Student: Which surface does this binder cover on its target, a Peptidase A4 family protein from unclassified Pseudonocardia? These are the two chains I'm starting from.
Target: MVLAVVAVVFTPVPAHAEGARQDGPAGPPFSVDGGNWSGYVVTGSGFRSVSARWTVPDVACTAGATPFAPWVGIDGYGSSTVQQTGVATTCVGGEPVHRAWFEIAPAPAVYHSMTVRTGDEIAAEVVRSGDAYTMTIRNLTRGDSRSVVRTHAGANVSAEVVLEAQQGAFPRFGSVRFTGATVDGESMGARSATAIDATDGKGFMTATGRMSGDAFTIRQLRG
Starting binder: FFWFFSRRGRKGSPKGRRKRLKARLKVLLQQLIVLIQELAEVLQEMANQDDNNEEEREAKIEEIKDLLPQIILVIIEIFEVLQEMAQ

The two are predicted to dock like this:
């Protein structure tokens, strides 16, 4: 597969790309260096919405485990602010603590008082109307929802469904499957989304799988 | 998410950094207040419960098990911000 080589040449915006990952069986690698993000990104202009669903992963909180977060957002891939909402997981006393939040980075994250447990089904979306961003997160398992509107002059040049290594590494999470990955009302697969994977000094930490329709899985490579 | 892009060599002014830390501290304190109020409500409900309902008591214990780790985490994050502000 030749597609990944061309895409890498056109993406200087991701930090210091370690170069294109080479293709494996069934073709070349199609993921590029995502810094501390893994998942899918669409670049362009004028994005109005992004949404996805996932199940809160069963995290093994081993010694030294660091926090991570699945989330959806507009901006941040090639721009200075990120309108986002998702669920962050931090290990406390050997147990995962999951917190739903919203944020327009670099302003501080604001955590909801929503209960989130391992195995809960989450739906998240960011919707823009003019300069108003509505960041909604729902716990479908428990029937709970939070929605916050913020006025912000965003760039609207990327839309993403990602897993973030908040301190540059992942705890043992296994995998996360995203479904309903949608940008401006269309599946991300229909929008020529770019697969990205988080890296450290040893290479890629995750493998973002091929999108099938509006679904994809991020698998942990080292753990 | 103060370290959202920290590994990418982000630099800001000392005044801008302190402003961001103060904003973070304010948000964390507000979250702590909400969590403590929710814990107080659960504890008050337990104090008013009929002692014979084991299932109801176990449900309230599970609510406390959800709340306490969140409270502990917010307190840890507050200490981290205060430590960074002291630098």
């Amino acid at each position: 597969m030749v597609l990944a080589v061309v895409a890498v040449v056109f993406t200087p915006v991701p930090a210091h790309a370690e170069g294109a990952r080479q293709d494996g069986p069934a073709g070349p690698p199609f993921s590029v260096d995502g810094g501390n993000w893994s998942g899918y990104v669409v670049t362009g202009s004028g994005f109005r919405s992004v949404s996805a669903r996932w199940t809160v992963p069963d995290v093994a909180c081993t010694a030294g485990a660091t926090p991570f977060a699945p989330w959806v957002g507009i901006d941040g891939y090639g721009s200075s602010t990120v309108q986002q909402t998702g669920v962050a997981t931090t290990c406390v006393g050997g147990e995962p603590v999951h917190r739903a939040w919203f944020e327009i980075a670099p302003a501080p994250a604001v955590y909801h008082s929503m209960t989130v447990r391992t195995g809960d089904e989450i739906a998240a979306e960011v919707v823009r109307s003019g300069d108003a961003y509505t960041m909604t997160i729902r716990n479908l398992t428990r029937g709970d929802s939070r929605s916050v509107v913020r006025t912000h002059a965003g760039a609207n040049v990327s839309a993403e469904v990602v897993l973030e290594a908040q301190q540059g590494a992942f705890p043992r999470f296994g995998s996360v499957r995203f479904t309903g990955a949608t940008v401006d009302g269309e599946s991300m697969g229909a929008r020529s989304a770019t697969a990205i994977d988080a890296t450290d000094g040893k290479g890629f930490m995750t493998a973002t799988g091929r999108m099938s329709g509006d679904a994809f899985t991020i698998r942990q490579l080292r753990g | 998410f103060f370290w959202f892009f920290s590994r990418r060599g982000r630099k800001g002014s000392p005044k801008g950094r302190r402003k961001r830390l103060k904003a973070r501290l304010k948000v964390l304190l507000q979250q702590l207040i909400v969590l403590i109020q929710e814990l107080a409500e659960v504890l008050q409900e337990m104090a008013n419960q009929d002692d014979n309902n084991e299932e109801e008591r176990e449900a309230k214990i599970e609510e406390i098990k959800d709340l306490l780790p969140q409270i502990i985490l917010v307190i840890i994050e507050i200490f981290e911000v205060l430590q960074e502000m002291a630098q």

Tutor: It covers a patch made of strands and the loops beside them. On the target, the strands offer Thr90, Val92, Val97 and Arg99, a mix of greasy side chains and one positive charge. The loops add a proline-rich stretch, Pro106 to Pro108, then Ala109 to Thr115, with Arg117 beyond. The binder is a minibinder: a floppy start, then two helices. Its helix 1 lies along the proline loop through Ala23, Arg24 and Val27, and its Glu38 hydrogen-bonds to the target's Ser113. Its helix 2 faces the strands: Leu73 covers the greasy patch, Glu77 pairs with Arg99, and Asp66 pairs with Arg117. Structures and binding effects alike come from a prediction model's reading of the interface, not from measurement, so whether any design really binds is unknown.

Student: First mutant: Lys19→Glu, on the binder's helix 1. It reverses a charge. What happens?

Tutor: Computed binding stays about where it is, so the starting design remains the best design so far. Neither Lys19 nor Glu19 has a lasting contact with the target, though the binder settles a little differently. With no partner nearby, the charge probably has little to act on.

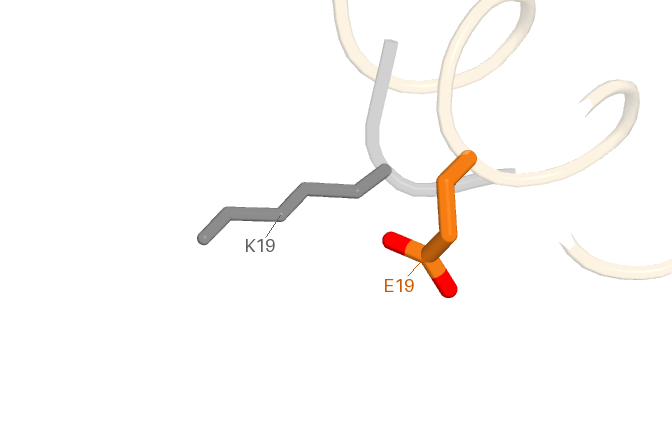
Close-up of Lys19→Glu on the binder, old side chain in gray and new one in orange, with no target residue close enough to be drawn. Dashes in these pictures mark polar contacts in a single prediction; the text follows the consensus of the predictions, so the two can differ.

Student: Next, two changes on helix 2: Pro69→Leu + Leu73→Ala. Pro69 touches the target's Val97, and Leu73 covers Thr90, Val92, Val97 and Arg99.

Tutor: Computed binding goes down, so neither change is kept. The model can't place this mutant reliably, which leaves its new contacts unreadable. Trimming Leu73 to alanine removes greasy surface that faces the valines, which may contribute, but the two changes can't be told apart here.

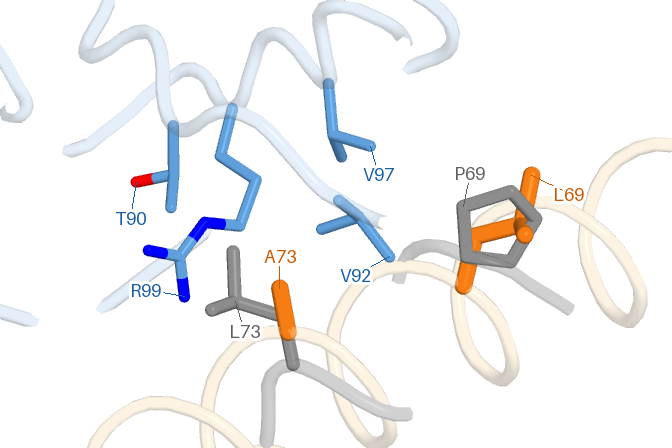
Close-up of Pro69→Leu and Leu73→Ala beside the target's Thr90, Val92, Val97 and Arg99.

Student: What about Arg8→Ile + Glu38→Gln + Leu73→Asn? Arg8 is in the opening loop and only grazes the target's Gly35, while Glu38 bonds to Ser113.

Tutor: Computed binding falls sharply, and the starting design stays in place. Again there is no trustworthy placement to read. One plausible factor is that asparagine puts a polar group against the target's valines where leucine was greasy, but the loss belongs to the three changes together.

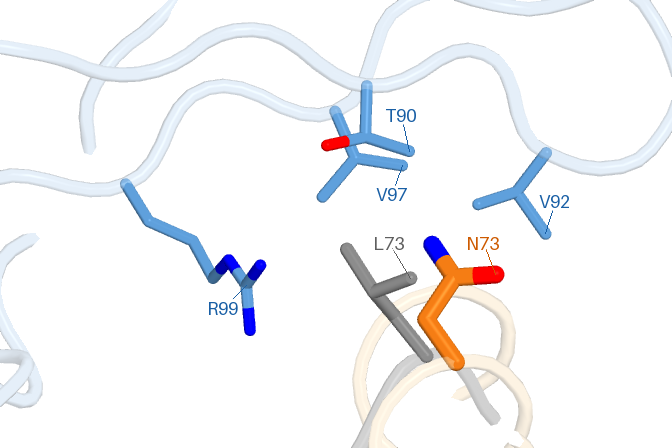
Close-up of Leu73→Asn, with the mutant laid onto the earlier design's pose, near the target's Thr90, Val92, Val97 and Arg99.

Student: Now Phe1→Leu + Arg24→Phe + Glu77→Phe. Phe1 lies against the target's Gln166, Arg24 against Pro108, and Glu77 pairs with Arg99.

Tutor: This mutant also drops a long way in computed binding and is set aside. Its pose is too uncertain to show what the new side chains touch. Phenylalanine at 77 can't form the charge pair with the target's Arg99, which is a likely cost, though the other two changes may share the blame.

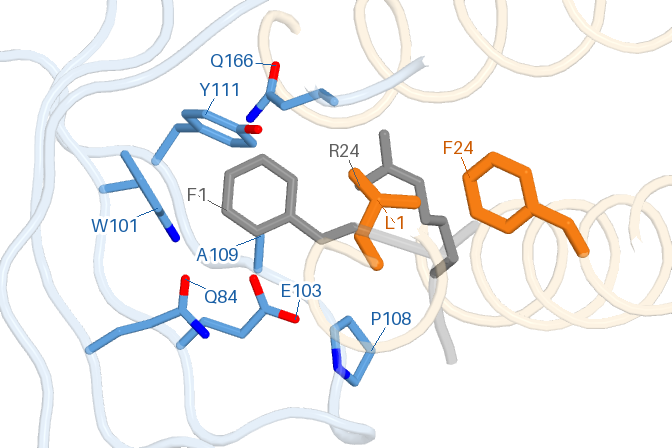
Close-up of Phe1→Leu and Arg24→Phe, with target residues including Gln84, Trp101, Pro108, Tyr111 and Gln166.

Student: Then Phe4→Leu + Glu62→Tyr + Leu73→Thr. Phe4 is in the loop, where its backbone bonds to the target's Asn36 and its ring meets Trp37. Glu62, on helix 2, just brushes Arg117.

Tutor: Computed binding goes down, plainly rather than drastically, and the starting design holds. The model isn't sure where this mutant sits. Threonine is smaller and more polar than leucine, so it probably covers the target's greasy strands less well, but nothing here separates it from its two companions.

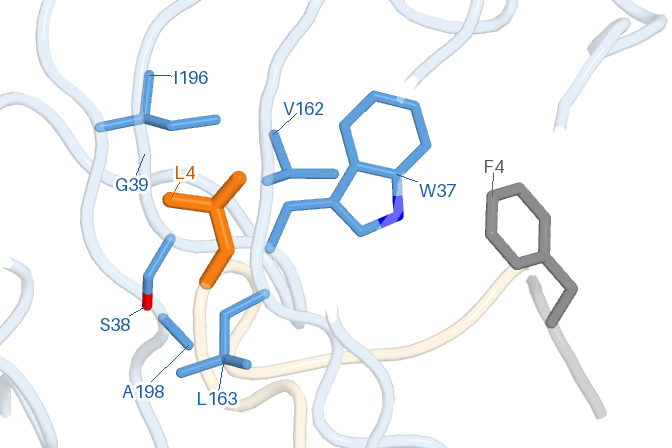
Close-up of Phe4→Leu, with the mutant laid onto the earlier design's pose, near target residues including Trp37, Ser38, Leu163 and Ile196.

Student: Phe2→His + Arg20→Tyr comes next, one change in the loop and one on helix 1. Neither original side chain has a steady contact.

Tutor: Computed binding goes up by a large margin, and both changes carry forward into a new best design so far. His2 now rests on the target's Pro106 and Tyr20 on Pro108, as the binder shifts its position. Aromatic rings suit proline's flat, greasy faces, which may explain the gain, although the pair isn't split.

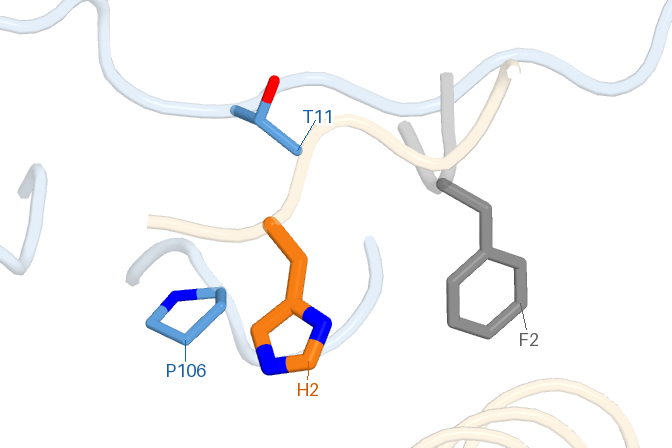
Close-up of Phe2→His, with the old binder laid onto the new pose, near the target's Thr11 and Pro106.

Student: On that design, Glu62→Gln alone. In the new pose, Glu62 forms a salt bridge with the target's Arg117.

Tutor: Computed binding goes up again, and Gln62 is kept. Glutamine gives up the charge pair but still lies against Arg117, while the binder's Asp66 continues to supply a negative charge there. That shows why the change can be tolerated; the contacts don't explain why it helps.

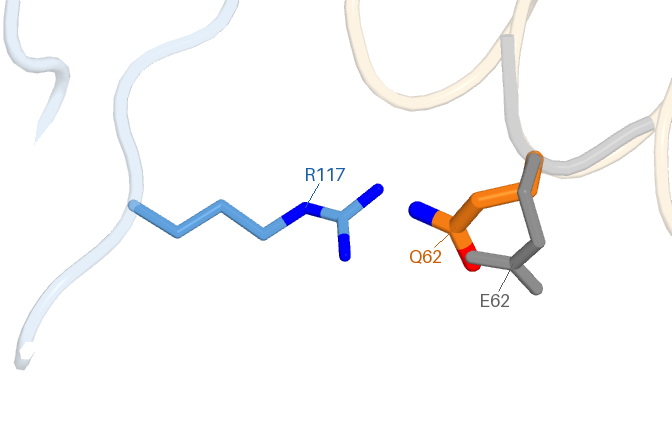
Close-up of Glu62→Gln beside the target's Arg117.

Student: Phe1→Met, also alone? Phe1 is now well buried: its backbone bonds to the target's Gln84 and Glu164, and its ring touches Ala88, Trp101, Ala109, Tyr111 and Gln166.

Tutor: There's no real change in computed binding, so the best design so far keeps Phe1. Met1 loses the ring's contacts, yet its backbone still bonds to Gln84 and now to Glu103 as well. The ring's many contacts therefore seem to be worth little in the prediction.

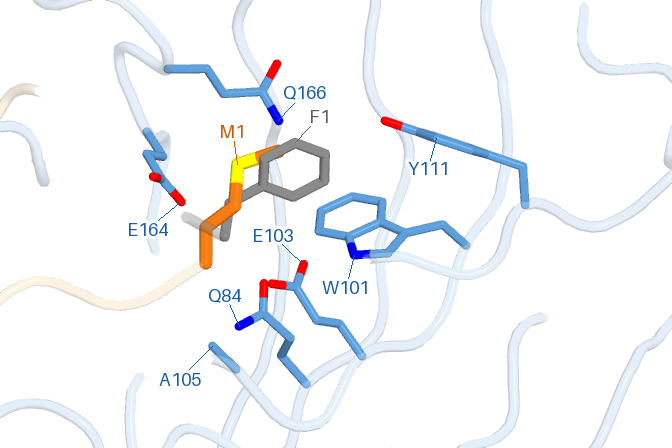
Close-up of Phe1→Met, with target residues including Gln84, Trp101, Glu103, Tyr111 and Glu164.

Student: Now Asp66→Ala by itself. This helix 2 residue touches the target's Thr115 and pairs with Arg117.

Tutor: Computed binding drops heavily, and Asp66 stays. Ala66 still touches Thr115, but the salt bridge is gone, and the neighboring Gln62 loses its hold on Arg117 too. As this is a single change, the loss can be laid to it: Arg117's positive charge most likely needs an acid opposite.

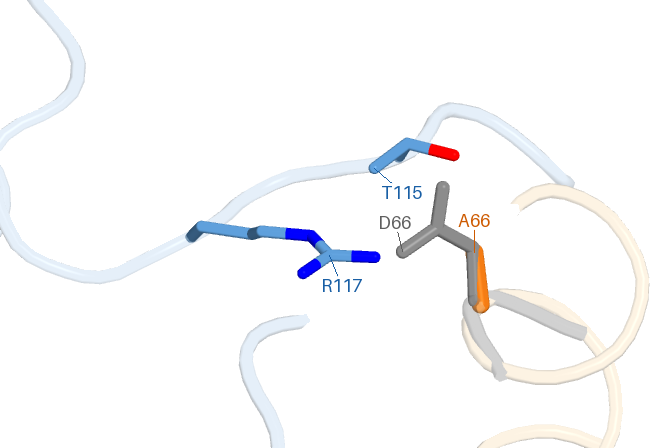
Close-up of Asp66→Ala beside the target's Thr115 and Arg117.

Student: Same position, different residue: Phe1→Trp + Trp3→Tyr + Asp66→Tyr. Trp3, in the loop, only grazes the target's Pro106.

Tutor: Another large fall in computed binding, so none of these is adopted. Tyr66 does gain something: its side chain bonds to the backbone of the target's Met114 and Val116, and it still touches Thr115. But it carries no charge for Arg117, which fits the result for alanine. Trp1 and Tyr3 make only glancing contacts, and the binder's Leu35, Gln62 and Pro69 lose theirs, so the other changes may contribute.

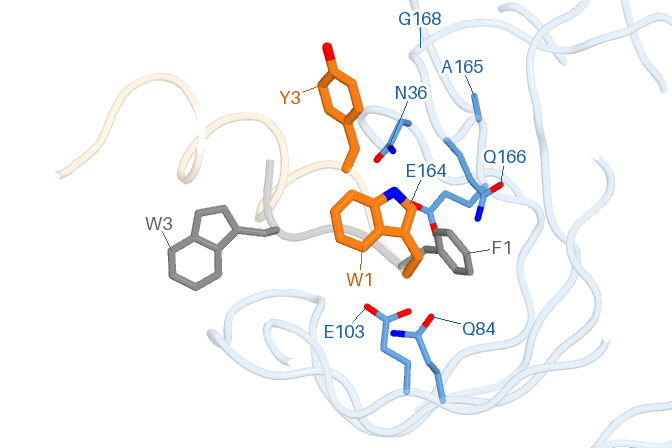
Close-up of Phe1→Trp and Trp3→Tyr, with target residues including Asn36, Gln84, Glu103, Glu164 and Gln166.

Student: Phe1→Met returns, this time with company: Phe1→Met + Arg24→Ala + Gln31→Asn. On helix 1, Arg24 lies against the target's Pro108 and Gln31 against Tyr111.

Tutor: Computed binding goes up, and all three changes join the best design so far. Met1 now has no steady contact, Ala24 still sits on Pro108, and Asn31 skims Tyr111, His112 and Ser113. A small, nonpolar alanine suits a proline surface, which may be part of it. Methionine alone made no difference earlier, so the gain probably lies with the other two or with the combination.

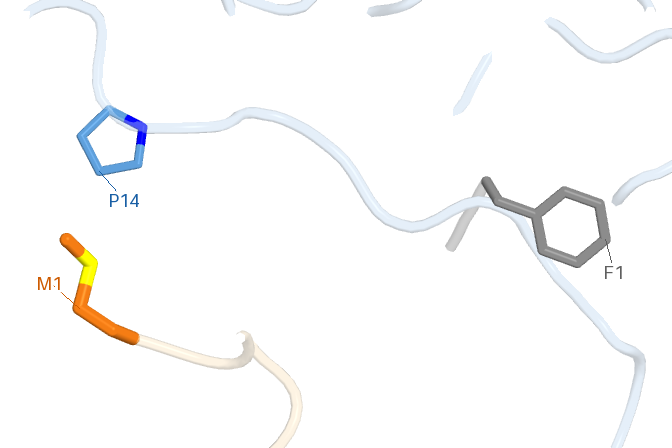
Close-up of Phe1→Met, with the old binder laid onto the new pose, near the target's Pro14.

Student: Val27→Leu + Glu38→Arg, both on helix 1. Val27 currently touches the target's Val110, and Glu38 bonds to Ser113.

Tutor: Computed binding collapses, and the previous design stands. The model finds no dependable position for this mutant. Arginine swaps an acid for a longer, positively charged side chain, so the bond to Ser113 is probably lost, but leucine at 27 could matter as well.

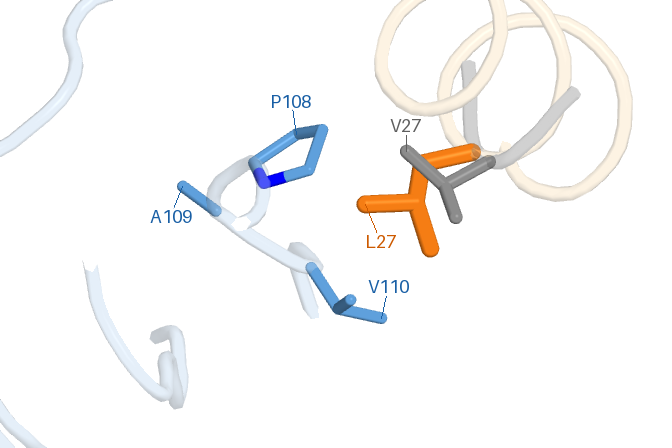
Close-up of Val27→Leu, with the mutant laid onto the earlier design's pose, near the target's Pro108, Ala109 and Val110.

Student: And Ala24→Lys + Asn31→Tyr + Glu80→Asp? Glu80, on helix 2, has a side chain that bonds to the backbone of the target's Val5.

Tutor: Computed binding again falls a long way, and nothing is carried over. The placement is too doubtful to read new contacts. Lysine is long and charged where a small alanine sat on Pro108, and tyrosine is much bulkier than asparagine, so crowding is a fair guess. Which change does the damage remains open.

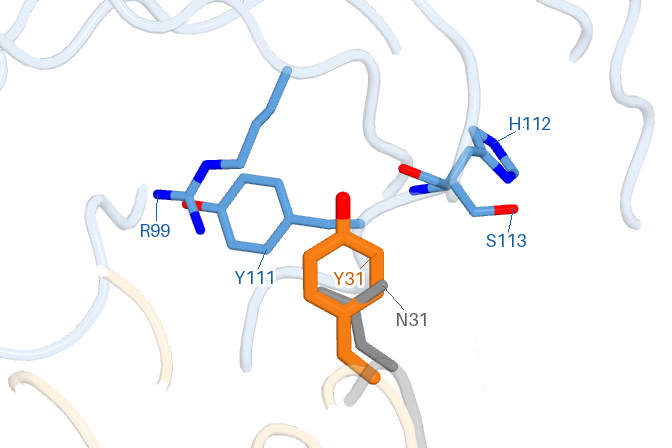
Close-up of Asn31→Tyr, with the mutant laid onto the earlier design's pose, near the target's Arg99, Tyr111, His112 and Ser113.

Student: Next, Ala23→Glu + Val27→Asn + Glu77→Asp. Ala23 touches the target's Pro108, and Glu77 touches Val6 as well as pairing with Arg99.

Tutor: Computed binding goes up, and these three changes define the new best design so far. Glu23 still lies on Pro108. Asn27 trades its touch on Val110 for a side-chain hydrogen bond to the backbone of Ala109. Asp77 lets go of Val6 but keeps the salt bridge with Arg99, and the binder's Leu28 now reaches Tyr111. The new polar bond at 27 is a reasonable candidate for the gain, though the three aren't tested apart.

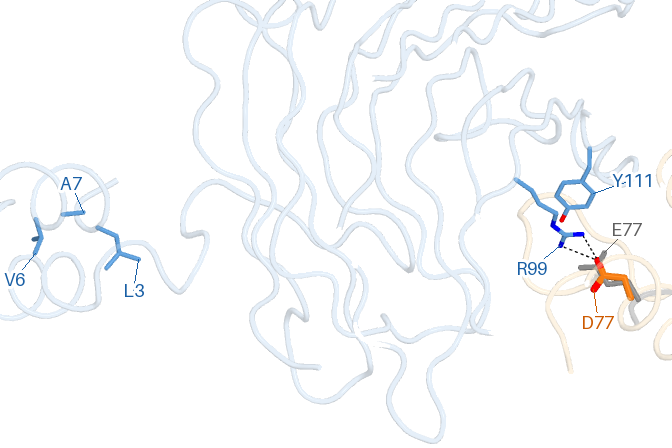
Close-up of Glu77→Asp, with target residues including Val6, Arg99 and Tyr111.

Student: Gly12→Phe + Leu73→Ala brings the leucine back into question. Gly12 is in the loop and touches nothing.

Tutor: Computed binding is about level, so the best design so far keeps both original residues. Phe12 finds no steady partner, and Ala73 keeps only Arg99. Elsewhere, the binder's Arg10 pairs with the target's Glu103 and touches Pro106, while Gln70's side chain bonds to the backbone of Met114. Those new contacts may offset what the smaller side chain gives up.

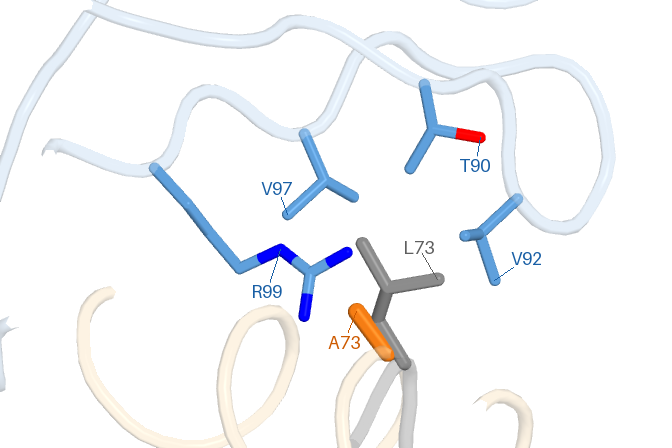
Close-up of Leu73→Ala in the mutant that also carries Gly12→Phe, near the target's Thr90, Val92, Val97 and Arg99.

Student: So what does Leu73→Ala do alone?

Tutor: It leaves computed binding essentially unchanged, and Leu73 stays. Ala73 again touches only Arg99, but Gln70 makes the same bond to Met114's backbone, and the binder's Ile76 moves onto Val92. Another greasy side chain partly covering the strand may be why the loss doesn't show.

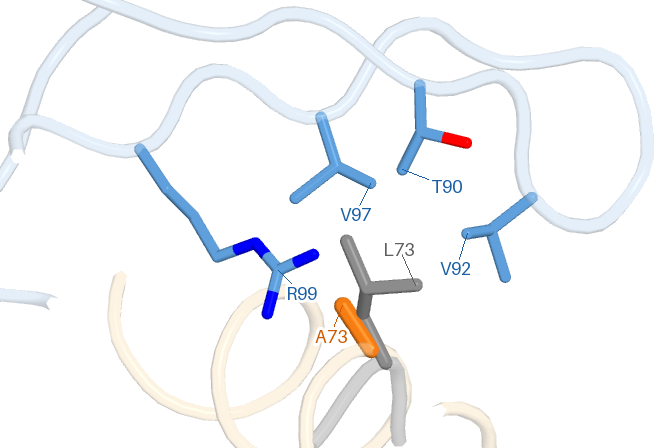
Close-up of Leu73→Ala as a single change, near the target's Thr90, Val92, Val97 and Arg99.

Student: Trp3→Leu + Gln44→Lys + Ala59→Asp: one in the loop, one on each helix, and none with a steady contact.

Tutor: Computed binding barely responds, and the best design so far is unaltered. Leu3 just brushes the target's Val2, while Lys44 and Asp59 touch nothing. These side chains probably sit too far from the target for size or charge to count.

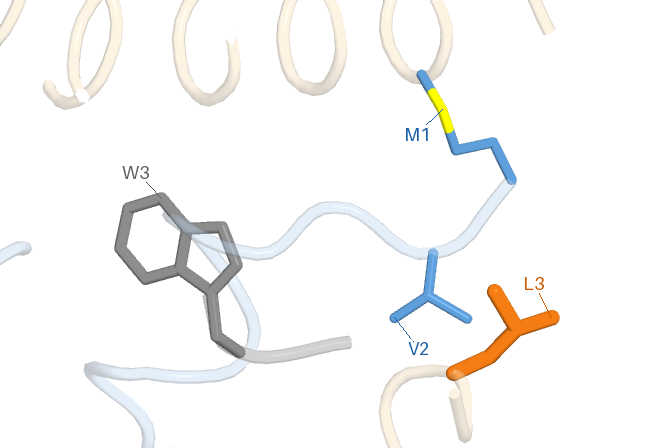
Close-up of Trp3→Leu, with the old binder laid onto the new pose, near the target's Met1 and Val2.

Student: And Trp3→Leu + Leu73→Ala + Val74→Thr? Val74, on helix 2, grazes the target's Arg99.

Tutor: Computed binding holds roughly steady, so these changes are left out. Leu3 has no steady contact, Thr74 grazes Arg99 just as valine did, and Ala73 keeps only Arg99. Gln70 and Ile76 make the same new contacts as before, and Asn31's side chain bonds to the backbone of Tyr111. As before, such gains may balance the trimmed leucine.

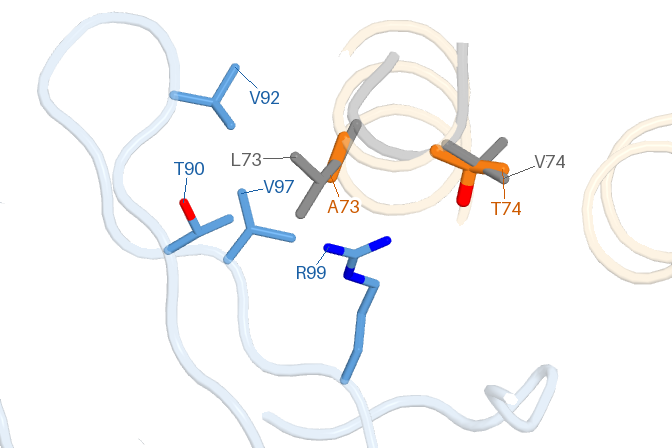
Close-up of Leu73→Ala and Val74→Thr near the target's Thr90, Val92, Val97 and Arg99.

Student: Which design comes out on top overall?

Tutor: The one that took up Glu23, Asn27 and Asp77, on top of the earlier Met1, His2, Tyr20, Ala24, Asn31 and Gln62. Its computed binding is far above the starting design's, and the model is confident of its interface.
Final binder: MHWFFSRRGRKGSPKGRRKYLKEALKNLLQNLIVLIQELAEVLQEMANQDDNNEEEREAKIQEIKDLLPQIILVIIDIFEVLQEMAQ

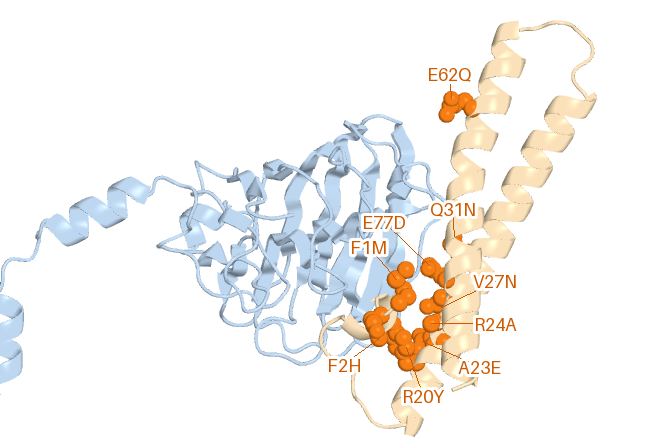
The whole final complex, target in pale blue and binder in pale orange, with the side chains that differ from the start shown as orange spheres.

Student: What, then, does this target want from a binder?

Tutor: Above all, the predictions favor an acid at binder position 66, facing the target's Arg117. Alanine there fails alone, and tyrosine fails in company. Beside it, at 62, they prefer neutral glutamine to glutamate. At 77 an acid pairs with Arg99: aspartate belongs to a gaining mutant, phenylalanine to a losing one.

Along the proline loop, they favor an aromatic at 20, where Tyr20 ends up covering Pro106 to Pro108, and a small alanine at 24. Phenylalanine and lysine at 24 appear only in mutants that fall, though never alone. His2 arrives with Tyr20, so its share is unknown, and it has no listed contact in the final interface. Asparagine at 27, bonding to Ala109's backbone, and asparagine at 31 both come with gains, while leucine at 27 and tyrosine at 31 come with losses. Keeping Glu38 opposite Ser113 looks prudent, since glutamine and arginine there both occur in failing groups.

Against the strands, Leu73 offers the broadest greasy cover, yet alanine is tolerated in the later design. Asparagine and threonine are riskier guesses, seen only in mixed losses. Pro69 touches Val97, and its one replacement, leucine, comes in a losing pair. Positions 19, 44 and 59 seem free to vary, at least for the changes tried. The main thing to avoid is leaving Arg117 without its acid; after that, avoid bulk or positive charge at 24 and the loss of the acid at 38, with less certainty because those changes never stand alone.